# Fitting a nanobody to a charged and greasy surface

How do you cover hydrophobic side chains without stranding the charges beside them away from water? That is the problem at our site on the Lrp/AsnC family transcriptional regulator from Aggregatibacter actinomycetemcomitans.

Here is the target: VRFIQVFADSIIPNFYVVYFLYWKDQHALHPKKLNCNLLVYVQGTFFEEDPELKERFIFEVKLIPQITECHLMAGSYDFILKMWVSDLEEFNSIKNKYLTKDIGIKTLKSEVSLKTVKSTTELPL

And here is our starting nanobody: QVQLQESGGGLVQAGGSLRLSCAASGSDISKRYITWYRQAPGKQREWVATMYKSGRKTYASSVEGRFTLSRDNAKNTVYLQMNSLKPEDTAVYYCNLFKREKHYWGQGTQVTVSS

A model of the two together, with the target as the first chain:
Amino acid sequence: VRFIQVFADSIIPNFYVVYFLYWKDQHALHPKKLNCNLLVYVQGTFFEEDPELKERFIFEVKLIPQITECHLMAGSYDFILKMWVSDLEEFNSIKNKYLTKDIGIKTLKSEVSLKTVKSTTELPL
Amino acid sequence: QVQLQESGGGLVQAGGSLRLSCAASGSDISKRYITWYRQAPGKQREWVATMYKSGRKTYASSVEGRFTLSRDNAKNTVYLQMNSLKPEDTAVYYCNLFKREKHYWGQGTQVTVSS
Repeated sequence: VRFIQVFADSIIPNFYVVYFLYWKDQHALHPKKLNCNLLVYVQGTFFEEDPELKERFIFEVKLIPQITECHLMAGSYDFILKMWVSDLEEFNSIKNKYLTKDIGIKTLKSEVSLKTVKSTTELPL
Repeated sequence: QVQLQESGGGLVQAGGSLRLSCAASGSDISKRYITWYRQAPGKQREWVATMYKSGRKTYASSVEGRFTLSRDNAKNTVYLQMNSLKPEDTAVYYCNLFKREKHYWGQGTQVTVSS
């Protein structure tokens, strides 16, 4: 029931609330810190095939505003992220703090976009 | 209701050892990912180690080789054996369980390593 879900969040120890707010404060979530000069694509793998591991990963990724797309993939890697950051220092900070083994990530490969040649949301006919 | 309780913290000399416990109720730890975090005053919370439901164990590089996870499914408890402790390991240690899009935290246990 919805009350139980909200109540469980409310009775989570203060440290969970502090952890969530602390995490938000550390991400420079203010709009002026989201100077989007650099586009980085990140692909990676998980340690194990497990629905709850993926659920945790999805939950955490949704909290990172610099990640504008995330897809779970079939093939040689398990996910791909599209990230907009101000510079490589911001990218490394996010990667080192949040894209880590604690959310199940085994490997990461990062590629900086040199030039956007085409970008559209229109589907082909 | 899922509840976690940490114990085993204390004051210890550098080079010493402590064993932390995370006892769970309301959830079977053998089916969950149990994670240890730590937080020193004025610092960001830091990931320490994760016990996977498969039995896989992963560690932050700062503690690998010194800290060891184990679990006792009959007692529904995960242990963190901390050896060769350093002053840098001083922090409140928390265990965490993620279930159904929600984190469950214990109250924490203080570890203080004196030089």

Numbering runs sequentially along each chain. Every structure and binding effect here is a computed prediction, not an experimental finding.

## Trial 1: T58V, H103Y

We begin with Thr58, resting on target Phe47, and His103, which touches target Arg56 and hydrogen-bonds to Glu60. Bearing T58V and H103Y, the binder is predicted to bind more strongly, and we keep both.

The pose shifts. Val58 stays on target Phe47, while Tyr103 packs against target Arg56, Phe59 and Glu60, hydrogen-bonding to both charged residues. Tyrosine's longer reach may help, though neither substitution is tested alone.

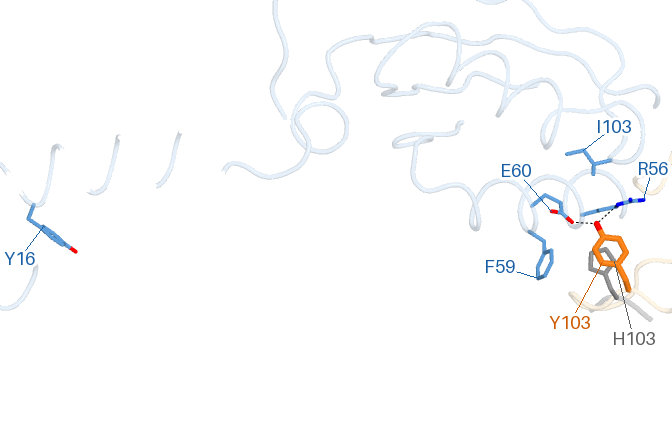
H103Y, old side chain gray and new orange, with target residues including Arg56, Phe59 and Glu60 in blue. Each close-up shows one of several predicted models, with close polar atoms joined by dashes; some don't hold up in repeat predictions, and the text doesn't count them.

## Trial 2: Y33R, E101D, Y103E

Tyr33 hydrogen-bonds to target Asp50 and covers Glu52 and Leu53, while binder Glu101 and Tyr103 share target Phe59. The predicted consequence for binding is a large loss. No reliable pose emerges; plausibly, charged side chains cannot replace the packing of two rings.

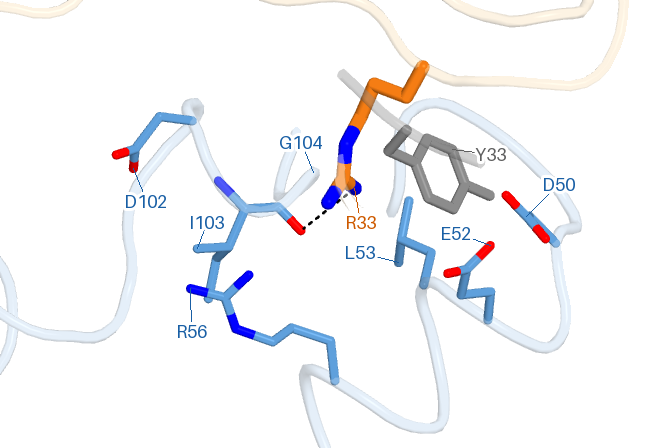
Y33R near target Asp50, Glu52 and Leu53.

## Trial 3: S54D, K99L

Ser54 hydrogen-bonds to target Glu48, and Lys99 grazes target Glu52. With S54D and K99L, computed binding is down against the best design so far. Asp54 puts negative charge beside Glu48, which loses its salt bridge to binder Arg56, so repulsion is a reasonable suspect.

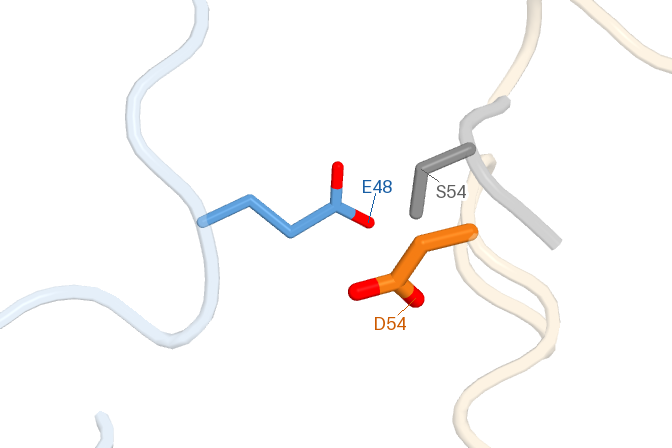
S54D beside target Glu48.

## Trial 4: Y52S, R56G, F98L

Binder Tyr52 and Arg56 hold target Phe47 and Glu48; Phe98 lies across target Glu55, Arg56 and Phe59. Replacing all three gives what is expected to be a far poorer binder. Its placement is uncertain, perhaps because smaller residues leave too little contact surface.

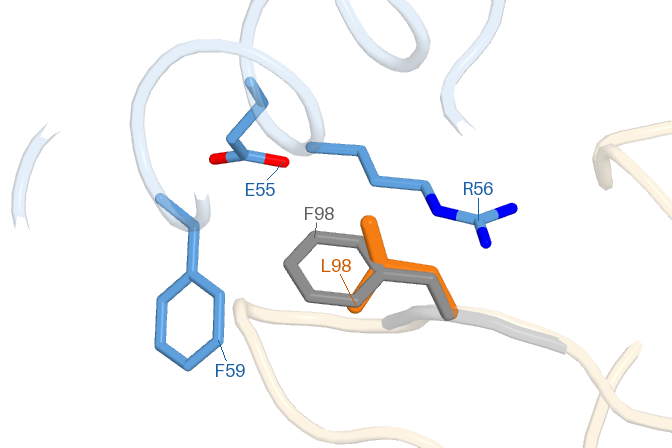
F98L, laid onto the earlier pose, with target Glu55, Arg56 and Phe59.

## Trial 5: K53Y, Y103Q

Lys53 pairs with target Asp50, and Tyr103 bridges target Arg56 and Glu60. Modelled engagement is sharply reduced by K53Y and Y103Q. Tyr53 leans on target Asp50 and Glu52 without balancing their charge, and Gln103 reaches only target Phe59. Either polar loss could matter.

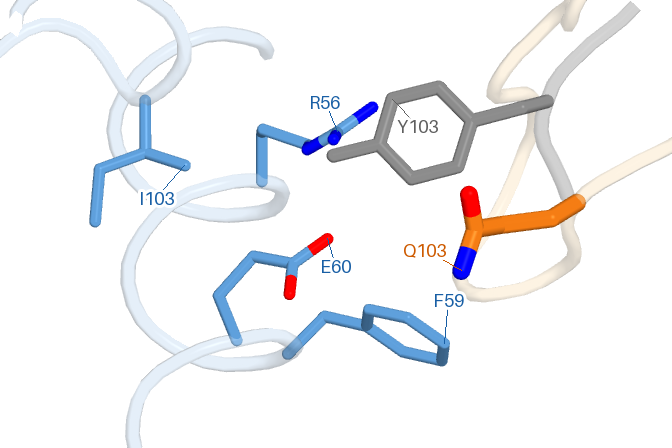
Y103Q with target Arg56, Phe59 and Glu60.

## Trial 6: Y33I, V58I, E101R

Tyr33, Val58 and Glu101 meet target Asp50, Phe47 and Phe59, respectively. This variant's predicted affinity sinks far below the best design so far. The nanobody sits differently: Ile33 meets target Arg56, Ile58 meets target Lys97 and Tyr98, and Arg101 pairs with target Glu55. That rearrangement obscures individual effects.

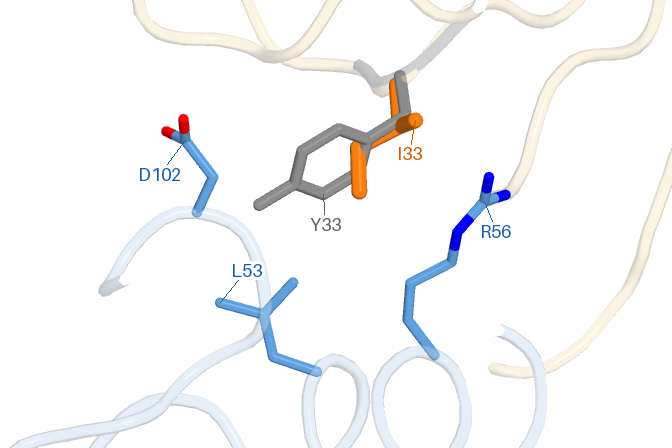
Y33I with target Leu53, Arg56 and Asp102, the old binder laid onto the new pose.

## Trial 7: R32Y, Y52L, S54N, E101Q

Arg32 pairs with target Glu52, binder Tyr52 and Ser54 share target Glu48, and Glu101 touches target Phe59. Bearing these substitutions, the binder is predicted to bind much less strongly. Leu52 retains only target Phe47, and the salt bridges to target Glu52 and Glu48 disappear. New hydrogen bonds apparently cannot compensate.

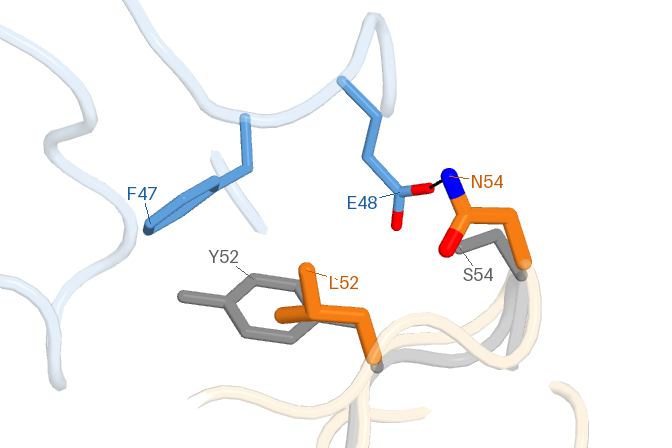
Y52L and S54N with target Phe47 and Glu48, the old binder laid onto the new pose.

## Trial 8: Y33D, F98E, E101D

Tyr33 covers target Leu53, while Phe98 and Glu101 touch target Phe59. For complex formation, the computed result is a heavy loss. No pose can be trusted; we may infer that acids replace rings poorly on an already acidic surface.

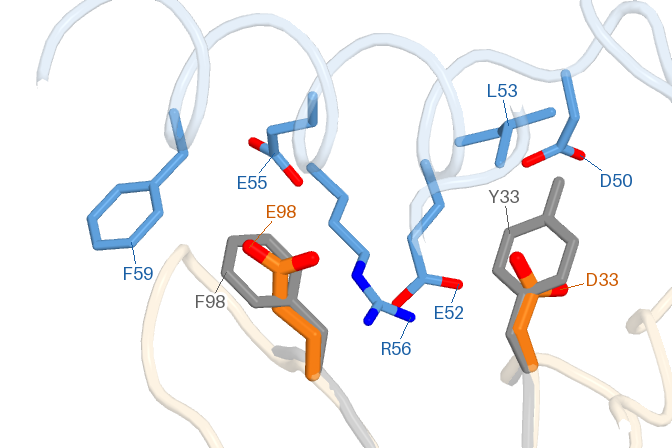
Y33D and F98E, laid onto the earlier pose, near target Asp50, Leu53, Glu55 and Phe59.

## Trial 9: Y33I, K57P, R100D

Tyr33 contacts target Asp50, Glu52 and Leu53; Lys57 and Arg100 have no lasting partners. With this trio, predicted binding is up, and we carry all three forward.

Ile33 gives up target Asp50 but still packs against Glu52 and Leu53, adding a backbone hydrogen bond to Glu52. So a ring seems optional here. Pro57 and Asp100 remain off the interface, though they could contribute indirectly.

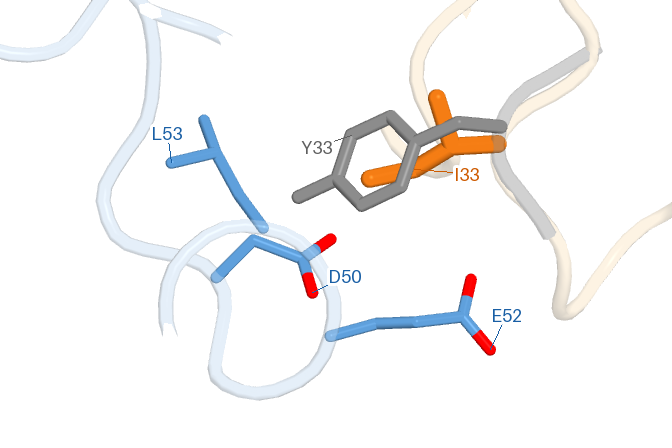
Y33I with target Asp50, Glu52 and Leu53.

## Trial 10: K31N, R32Q, R56I

Lys31 brushes target Glu52, Arg32 pairs with it, and binder Arg56 grips target Glu48 and the Phe47 backbone. These substitutions make what is expected to be a poorer binder. Ile56 lets go, and Asn31 and Gln32 merely skim Glu52. Binder Lys53 picks up that acid, apparently not enough to replace two arginines.

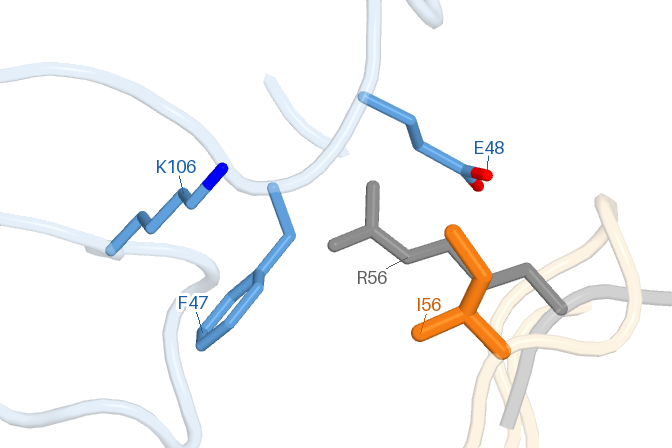
R56I with target Phe47, Glu48 and Lys106.

## Trial 11: R32N, I33N, Y52Q

Arg32 pairs with target Glu52, while binder Ile33 and Tyr52 share target Leu53. Modelled engagement is greatly reduced by this set. Asn33 hydrogen-bonds to target Asp50 and Gln52 touches target Glu48, but neither covers Leu53, suggesting that amides cannot supply the hydrophobic contact.

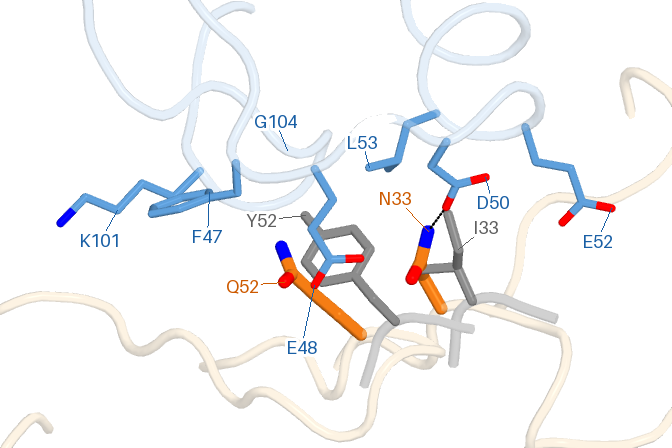
Y52Q and I33N near target Phe47, Glu48, Asp50 and Leu53.

## Trial 12: R32Y, V58I

Again Arg32 starts on target Glu52, with Val58 on target Phe47. The variant's predicted affinity falls far below the best design so far. Ile58 keeps its partner, but Glu52 loses both that salt bridge and its hydrogen bond with binder Ile33. Those unreplaced bonds may matter, though they hardly explain so large a drop.

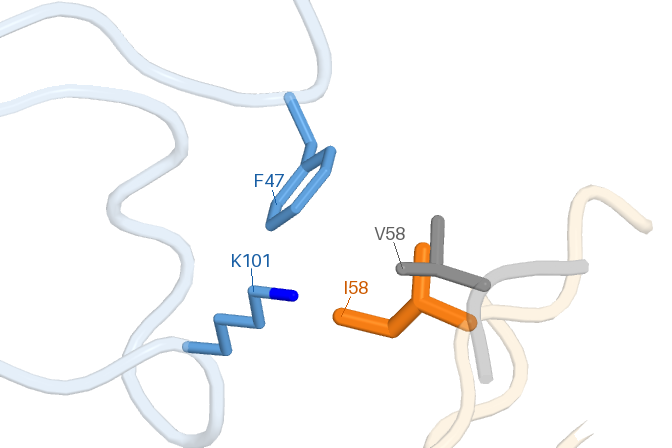
V58I with target Phe47 and Lys101.

## Trial 13: I33Q, T35S, Y52S, Y103L

Ile33 and Tyr52 cover target Leu53; Thr35 grazes target Arg56, to which Tyr103 hydrogen-bonds. Bearing all four substitutions, the binder is predicted to bind far more weakly. It finds no convincing pose, possibly because packing suffers in several loops together.

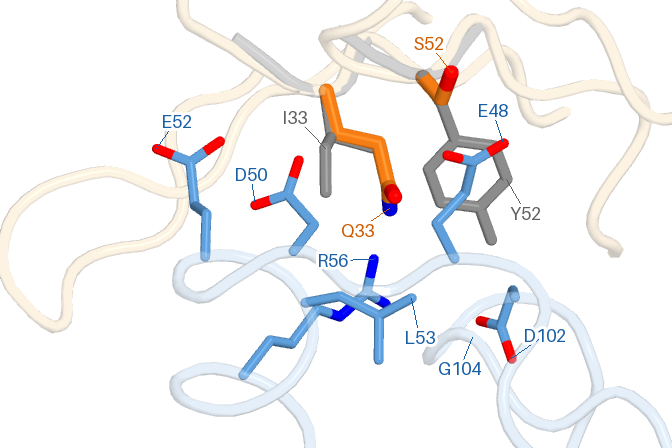
I33Q and Y52S, laid onto the earlier pose, near target Glu48, Glu52 and Leu53.

## Trial 14: I33V, S54K, F98L, Y103F

Ile33 and Phe98 touch target Leu53 and Phe59, respectively; Ser54 bonds to target Glu48, and Tyr103 to target Arg56 and Glu60. The computed consequence is a large loss of binding. The new contacts are uncertain, but trimmed side chains and missing hydroxyls are plausible causes.

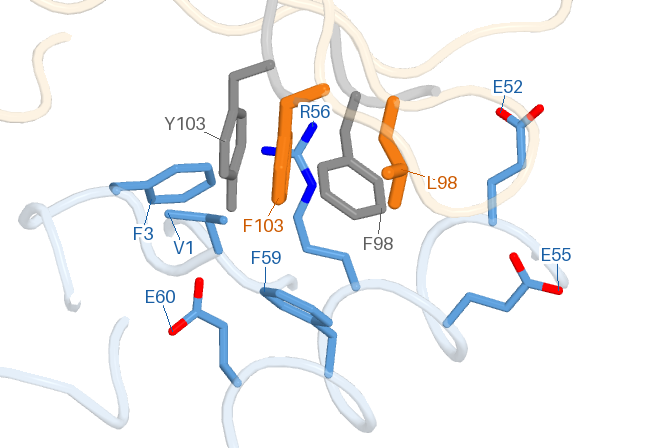
Y103F and F98L near target Glu55, Arg56, Phe59 and Glu60.

## Trial 15: R32M, Y52F

Arg32 pairs with target Glu52, and binder Tyr52 spans target Phe47, Glu48 and Leu53. With R32M and Y52F, predicted binding is down. Phe52 preserves the packing, but Met32 disengages and binder Arg56 loses its bridge to Glu48. Weaker charge pairing may be responsible, although binder Lys53 takes over Glu52.

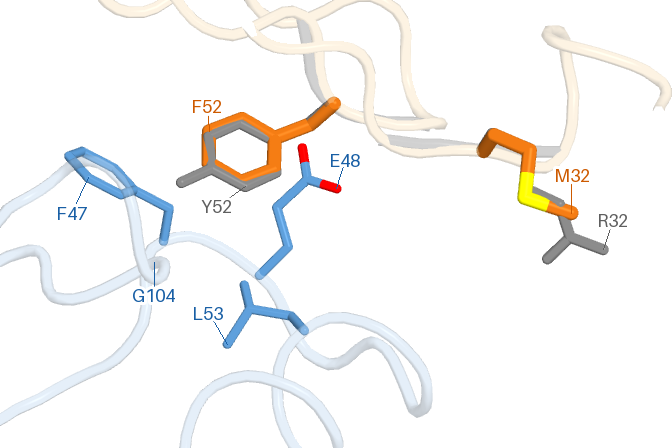
Y52F and R32M with target Phe47, Glu48 and Leu53, the old binder laid onto the new pose.

## Trial 16: Y52V, S54R, Y103A

Tyr52 and Ser54 meet target Glu48, while Tyr103 holds target Arg56 and Glu60. This combination is expected to be a much poorer binder. Its position is unresolved, perhaps because two aromatic supports vanish at once.

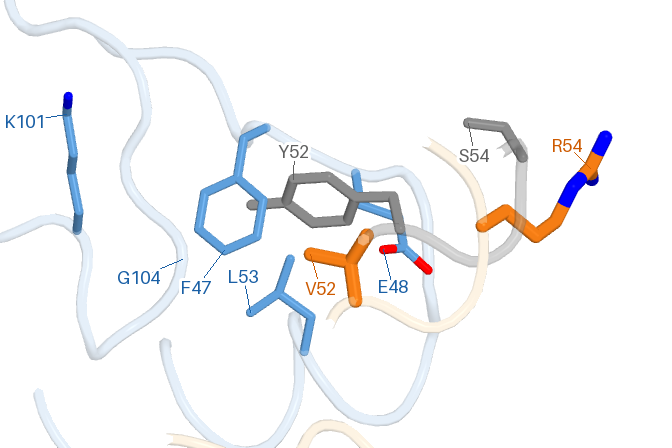
Y52V and S54R near target Phe47, Glu48 and Leu53.

## Trial 17: D28P, R32L, K99R, K102R

Arg32 pairs with target Glu52; Asp28, Lys99 and Lys102 make no persistent contact. Modelled engagement improves over the best design so far, and we keep all four substitutions.

Pro28, Leu32 and Arg102 have no steady partners, but binder Arg99 and Lys53 now both form salt bridges to target Glu52. That pairing may more than replace Arg32, although no substitution can take sole credit.

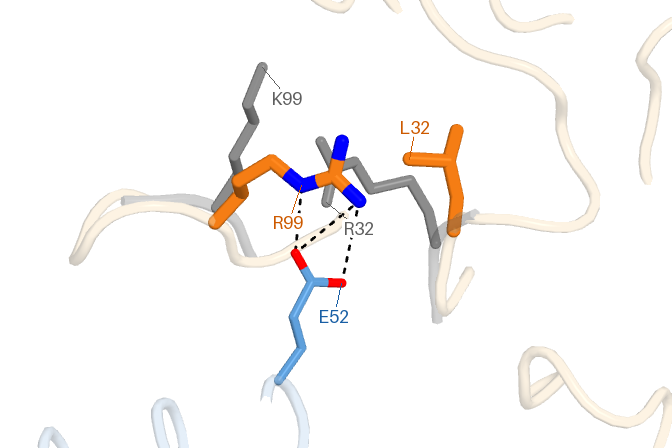
R32L and K99R with target Glu52.

## What this target wants

The best design overall combines trials 1, 9 and 17, and is predicted to bind far better than the start, with a confidently modelled interface.

Here is its sequence: QVQLQESGGGLVQAGGSLRLSCAASGSPISKLIITWYRQAPGKQREWVATMYKSGRPVYASSVEGRFTLSRDNAKNTVYLQMNSLKPEDTAVYYCNLFRDERYYWGQGTQVTVSS

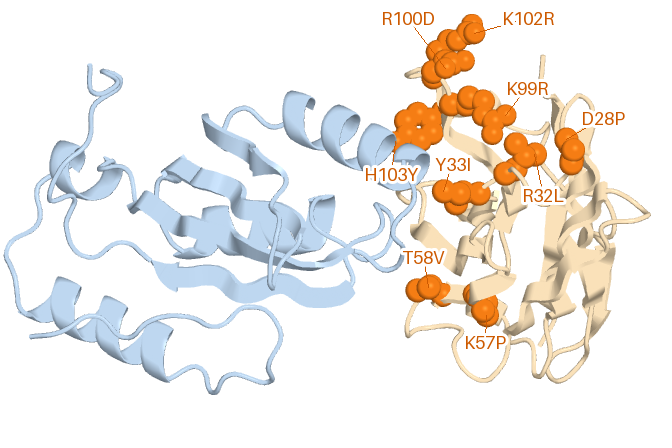
The final complex, target pale blue and binder pale orange, with side chains changed from the start as orange spheres.

So what do the predictions favor? First, hydrophobic cover: Tyr52 and Val58 on target Phe47, isoleucine or tyrosine at binder position 33 on target Leu53, and Phe98 on target Phe59. Framework Tyr37 and Trp47, never varied, sit against target Asp102.

Second, they favor partners for the surrounding charges. Binder Lys53 and Arg99 answer target Asp50 and Glu52, binder Ser54 and Arg56 answer target Glu48, and Tyr103 hydrogen-bonds to target Arg56 and Glu60.

They disfavor an acid beside target Glu48, salt bridges removed without replacement, and shrinking several packing residues together. Because substitutions always come in groups here, treat each positional preference as an inference.